Scientist: The target is a WXG100 family type VII secretion target from Chloroflexota.

Target sequence: MPEIRANPSALEASASVIESNASIIQRELRAANDLLSSLRRTFIGQRAESFFRQYDAAFAEMQGVVAQMQGLAEELRQSARALRAADQG

Starting minibinder: MKRKRPIKRLERAEKAFKPLEDFAEDWIDEEDDDDDEEIKEIFKALGRVVPRMTRAFEVYLEIKNNIRRVFDDDDDDDDDEEEEEEED

The two are predicted to dock like this:
Amino acid sequence: MPEIRANPSALEASASVIESNASIIQRELRAANDLLSSLRRTFIGQRAESFFRQYDAAFAEMQGVVAQMQGLAEELRQSARALRAADQG
Amino acid sequence: MKRKRPIKRLERAEKAFKPLEDFAEDWIDEEDDDDDEEIKEIFKALGRVVPRMTRAFEVYLEIKNNIRRVFDDDDDDDDDEEEEEEED
């Protein structure tokens, strides 16, 4: 039985939404990181060190999610290409 | 199918952000100096990131679910024998 997937345009549209959100997240992370760099120069002490450690952990995880989002979008675009190729072959 | 490995990565990011969010709430309540504004802006920026990550995963899961709905012959007419299988 042939399996029917979502149409290529829908897959590409979904991929674009994911990519757009990934780009916006990267902008927010850069803005946060710029503020943090300024804060590192003036905010000191044990609480400051704890805050920076927790921020670095969260930032690293968020960057990892951004990379995953980009991979998901690429997967959807590859699926769209495969569907178009199957229709023509 | 409801769960995939992509959701685990999202959960890790949310879990990593939670202690930082709690720290900020405690710190802002206890600290009253100029650094509070930069800390507030950092949390606002990161706070906007979390729902966007969630939204992206929702979009991905929705398109995967649409594949299933199309295969289940979910037409607008809601007929039960309009598949290609009915071509007897």

All structures and binding changes here are computed predictions, not measurements.

Would you keep a mutant with A to S at position 16 and I to Q at 63?

Colleague: Either way; predicted binding barely shifts, so the start remains the running best. Binder S16 still touches target A58 but loses E61. Binder Q63 keeps isoleucine's place against target A10, L11, S14 and L76, adding a hydrogen bond to S14.

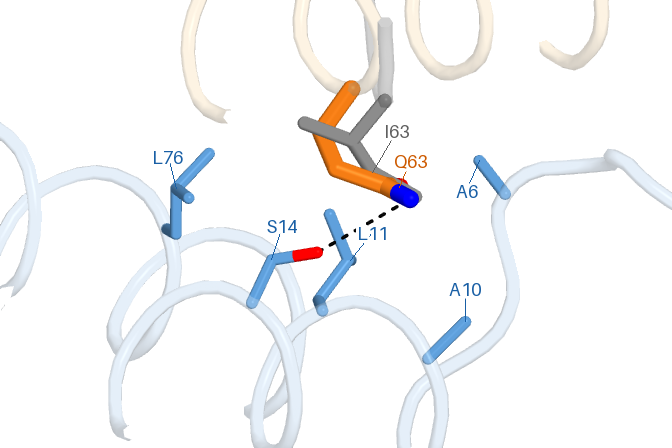
I to Q at 63 near target A10, L11, S14 and L76, with the old side chain gray, the new orange and target residues blue. In every panel, a dashed line is a polar contact in that particular model; a bond that most other predictions lack is treated as absent in the text.

Scientist: How is recognition altered by R to D at position 5, F to L at 17, E to A at 41 and F to Y at 43?

Colleague: Predicted recognition worsens. Binder L17 meets target M62 as phenylalanine does, D5 loses a faint touch on target Q68, and the other two hardly engage before or after. The contacts offer no clear cause.

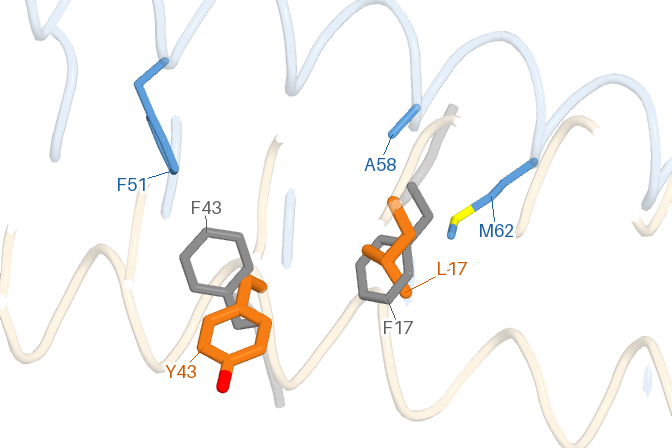
F to L at 17 and F to Y at 43, with target F51, A58 and M62.

Scientist: Where do L to I at position 20 and E to M at 30 land?

Colleague: Far below the running best in the predictions. Binder I20 retains target F51, Q54 and Y55, but uncharged M30 cannot keep glutamate's salt bridge to target R47. The binder also shifts, and either swap could be responsible.

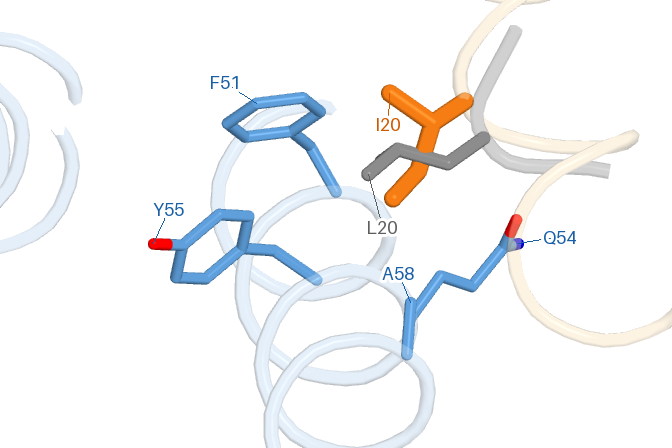
L to I at 20, with target F51, Q54 and Y55.

Scientist: Are I to V at position 67 and E to T at 84 an improvement?

Colleague: No; modelled binding is about the same. The shorter binder V67 still reaches target A6, and position 84 has no lasting target contact with either residue.

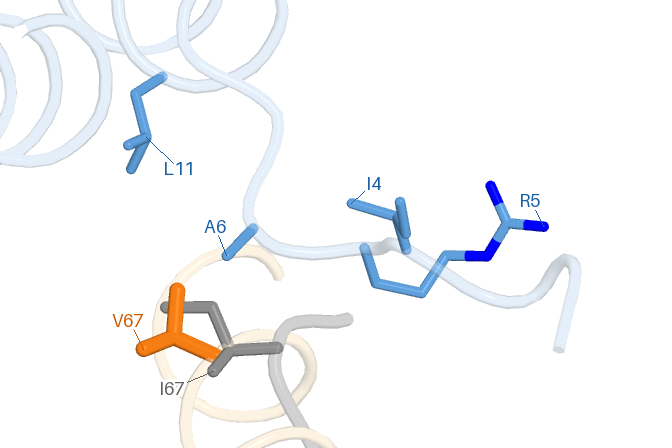
I to V at 67, with target I4, A6 and L11.

Scientist: Does binding improve with F to L at position 23, V to I at 59, I to L at 67 and F to N at 71?

Colleague: No, it's predicted to worsen. Binder L23 keeps target F51 but loses R47, I59 loses target I18, and N71 gives up a glancing contact with target I4. Binder L67 still meets target A6. Thinner packing may explain the drop.

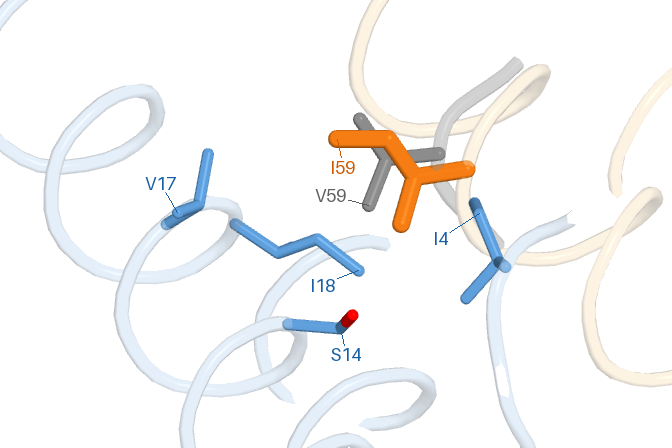
V to I at 59, with target S14, V17 and I18.

Scientist: Would you keep I to P at position 42 with A to L at 56?

Colleague: Drop them; predicted binding suffers badly, with no reliable placement on the target. In the running best, binder I42 lies against target L35, L36 and Y55, and A56 against I18 and M69. Proline may disrupt the binder's second helix, and leucine may crowd alanine's spot.

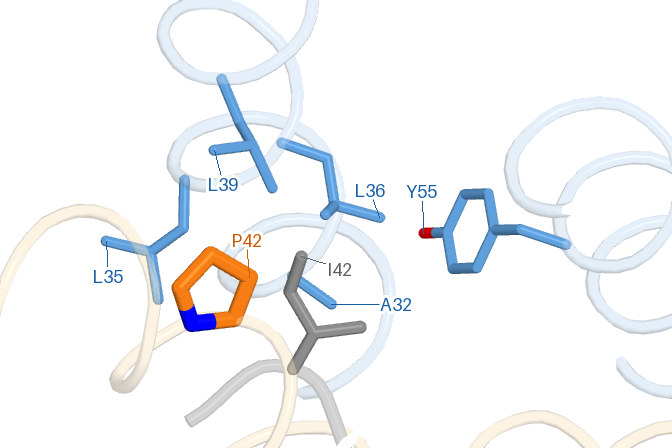
I to P at 42, with target L35, L36 and Y55.

Scientist: What happens to recognition with P to T at position 19, E to W at 31, D to N at 35 and I to V at 42?

Colleague: It's predicted to improve, making this the running best. In the binder's loop, W31 rests against target R47, which glutamate only grazes. Binder N35 adds target F43 to L39, V42 keeps target L35 and Y55, and T19 just brushes target Q54. Broader packing around the loop may help, though no swap is isolated.

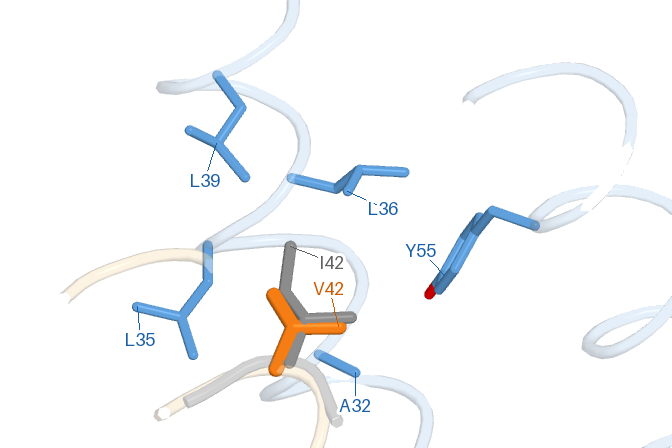
I to V at 42, with target L35, L36 and Y55.

Scientist: Where do P to F at position 6 and E to L at 38 land?

Colleague: Above the running best in the predictions, so both carry forward. Where proline now only skims target Q68, binder F6 covers V65, Q68, M69 and L72, largely taking over from binder F57. Binder L38 loses a hydrogen bond to target S38 but stays against L39. Both plausibly suit their greasy neighbours.

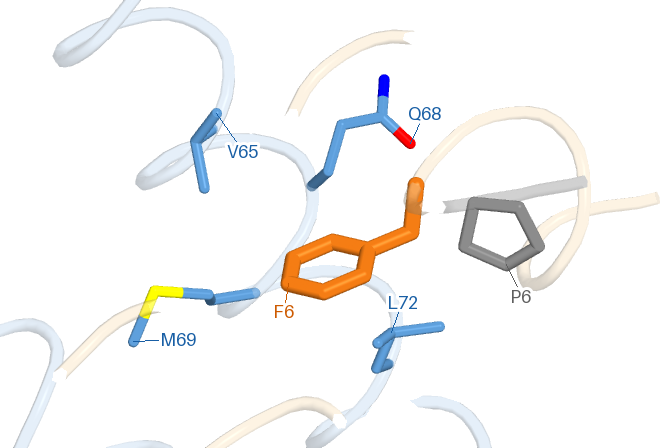
P to F at 6, with target V65, Q68, M69 and L72.

Scientist: Is there an improvement from F to W at position 6, R to K at 12, E to L at 30 and L to Y at 46?

Colleague: No, a large predicted regression, without a trustworthy complex. Leucine cannot form binder E30's salt bridge to target R47, and lysine may alter R12's bridge to target E61. Larger rings might also crowd binder F6's patch or L46's place against target A32, Y55 and M62.

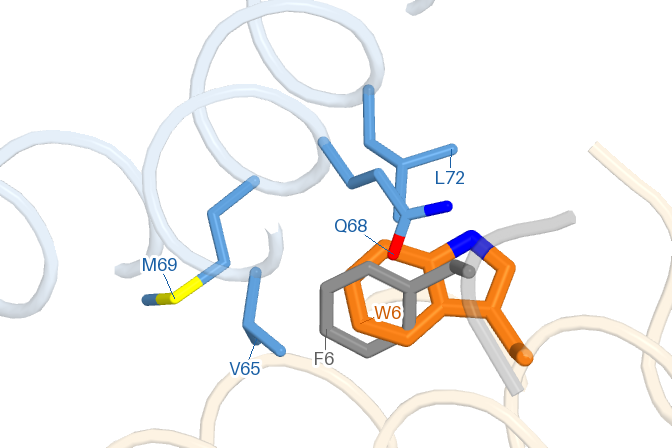
F to W at 6, with target V65, Q68, M69 and L72.

Scientist: Does binding improve with A to E at position 16, E to Q at 30, I to T at 39 and R to Q at 52?

Colleague: No, it's predicted to be far worse, and the binder's position is uncertain. The swaps remove the charge pairing with target R47, put an acid beside target A58, and make the contact with target L39 and F51 more polar. They also shorten binder R52, which hydrogen-bonds to target N21. Any could contribute.

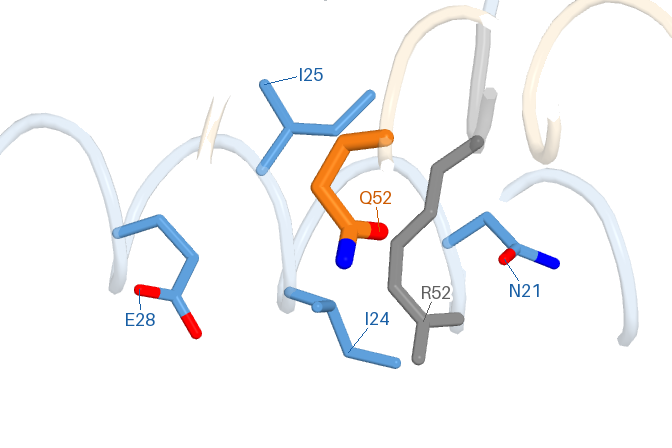
R to Q at 52, with target N21, I24 and I25.

Scientist: Would you keep F to L at position 6, R to Y at 9, A to L at 16 and E to A at 62?

Colleague: Drop them; modelled binding falls sharply. Binder L6 abandons phenylalanine's patch, only grazing target L72, and Y9 loses arginine's salt bridge to target E61. Binder A62 lets go of target I4, while L16 adds target E61. The losses along the binder's first helix probably matter.

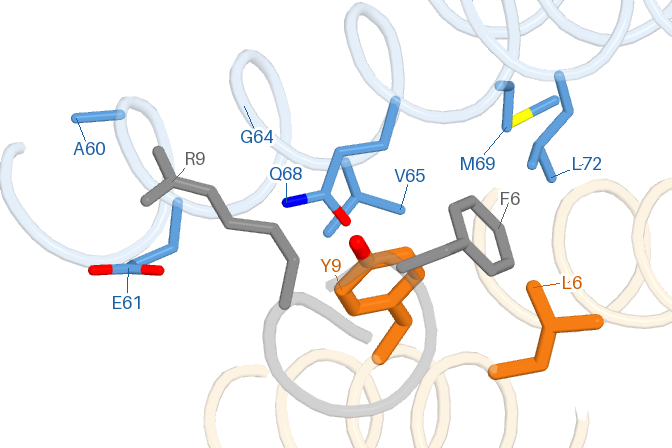
R to Y at 9 and F to L at 6, with target E61, V65, Q68 and L72.

Scientist: How does recognition change with A to R at position 13, F to W at 43, A to H at 45 and R to K at 69?

Colleague: It's predicted to worsen greatly, leaving no dependable arrangement. In the running best, binder A13 sits against target E61 and M62, F43 against F51, and A45 near E28 and A32, while R69 has no stable partner. Added bulk may obstruct docking, though where is unclear.

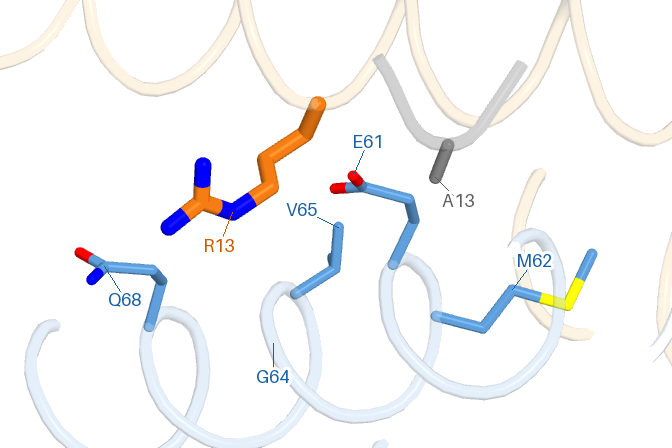
A to R at 13, laid onto the earlier design's pose, with target E61, M62 and V65.

Scientist: Where do R to S at position 5 and A to V at 56 land?

Colleague: Far below the running best in the predictions. Binder S5 gains a hydrogen bond to target Q68, and V56 adds target N21 to I18 and M69. Yet further along the binder, V59 loses target S14 and I63 loses target A10. Branched valine may wedge the helices apart.

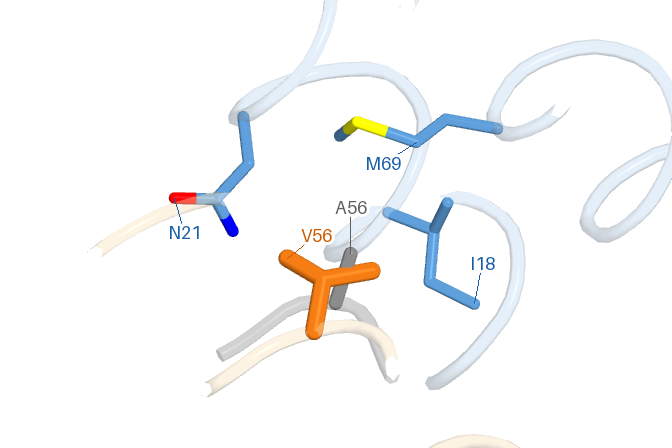
A to V at 56, with target I18, N21 and M69.

Scientist: Are K to Y at position 2, V to L at 42, A to G at 56 and Y to K at 60 an improvement?

Colleague: No, a steep predicted regression. Binder K60 turns to target V17 and I18, giving up tyrosine's packing on L72, E75 and L76 and its hydrogen bond to E75. Binder G56, lacking a side chain, loses target I18 and M69. Binder L42 trades target L35 and L36 for A32 and F51, and Y2 remains marginal.

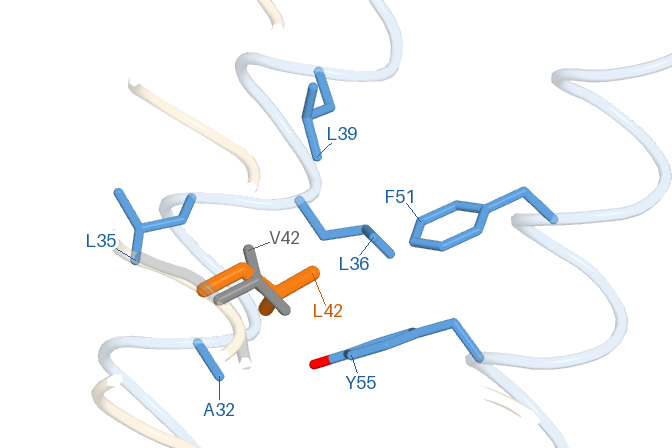
V to L at 42, with target A32, L35, L36, F51 and Y55.

Scientist: Does binding improve with F to S at position 6, A to F at 16, L to F at 38 and Y to F at 60?

Colleague: No, it's predicted to be much worse, with no credible docking. Serine is probably too small for binder F6's patch, and F60 lacks the hydroxyl that bonds to target E75. The other swaps put rings beside target A58 and L39. Their effects can't be separated.

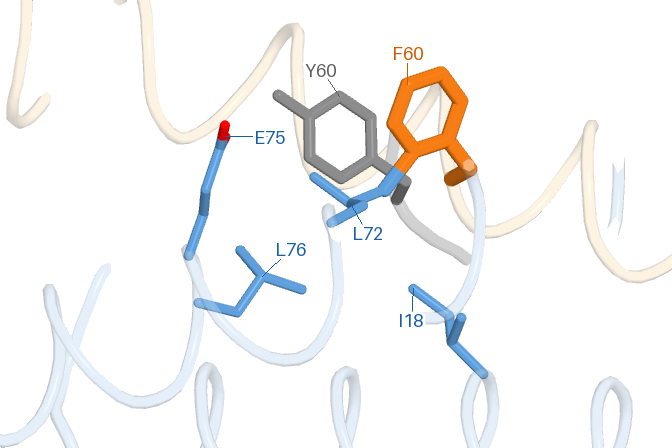
Y to F at 60, with target L72, E75 and L76.

Scientist: Would you keep F to W at position 6, R to M at 12, I to V at 63 and K to R at 64?

Colleague: Drop them; expected binding suffers heavily. Binder W6 covers the same target residues as phenylalanine, so the trouble may lie elsewhere. Binder M12 and R64 lose the salt bridges to target E61 and E75 respectively, and the shorter V63 retains only target L76.

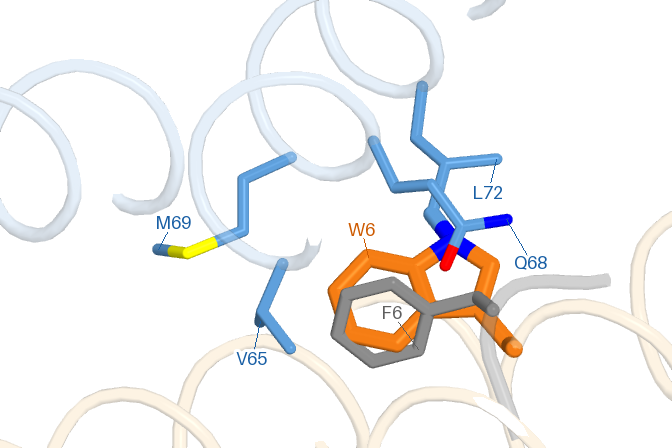
F to W at 6, with target V65, Q68, M69 and L72.

Scientist: How is recognition altered by K to R at position 2, A to S at 16, V to I at 42 and A to L at 45?

Colleague: Predicted recognition improves, and this becomes the running best. Binder R2 turns lysine's faint contacts into packing on target L72 and a salt bridge to E75. Binder L45 spans target E28, A31 and A32, which alanine scarcely reaches. Binder S16 makes a backbone hydrogen bond with target Q54, and the restored I42 holds target L35 and L36. The salt bridge to target E28 passes from binder R48 to R52. The swaps share the credit.

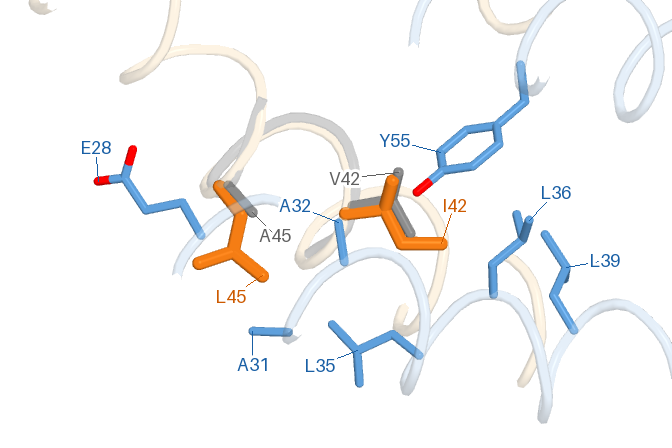
V to I at 42 and A to L at 45, with target E28, A31, A32, L35 and L36.

Scientist: Which design is best overall?

Colleague: That mutant, predicted to bind far better than the start, with a confidently modelled interface: MRRKRFIKRLERAEKSFKTLEDFAEDWIDEWDDDNDELIKEIFKLLGRVVPRMTRAFEVYLEIKNNIRRVFDDDDDDDDDEEEEEEED

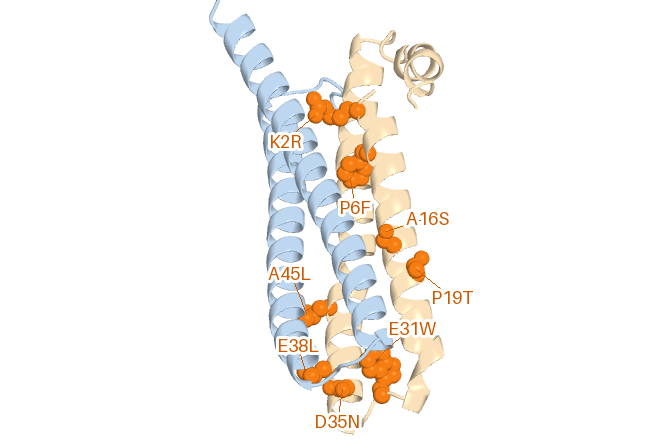
The final complex, target pale blue and binder pale orange, with side chains differing from the start as orange spheres.

Scientist: What does this target want from a binder?

Colleague: The predictions favor hydrophobic packing along its helices. Binder F6 covers target V65, M69 and L72, while L20, F23 and W31 gather around target F51. Binder L38, I or V at 42, and L45 follow the target from L39 back to E28. Binder Y60 offers both a ring and a hydroxyl near target E75, and position 63 takes I or Q against target L11 and L76.

They also favor complementary charges: binder R2 and K64 for target E75, R9 and R12 for E61, R52 for E28, and E30 for R47.

Small residues look best at binder 13, 16 and 56: alanine at each, or serine at 16. Avoid bulk there, glycine at 56, proline at 42, and losing the charge at 30. Since swaps always come in groups, each of these preferences is an inference.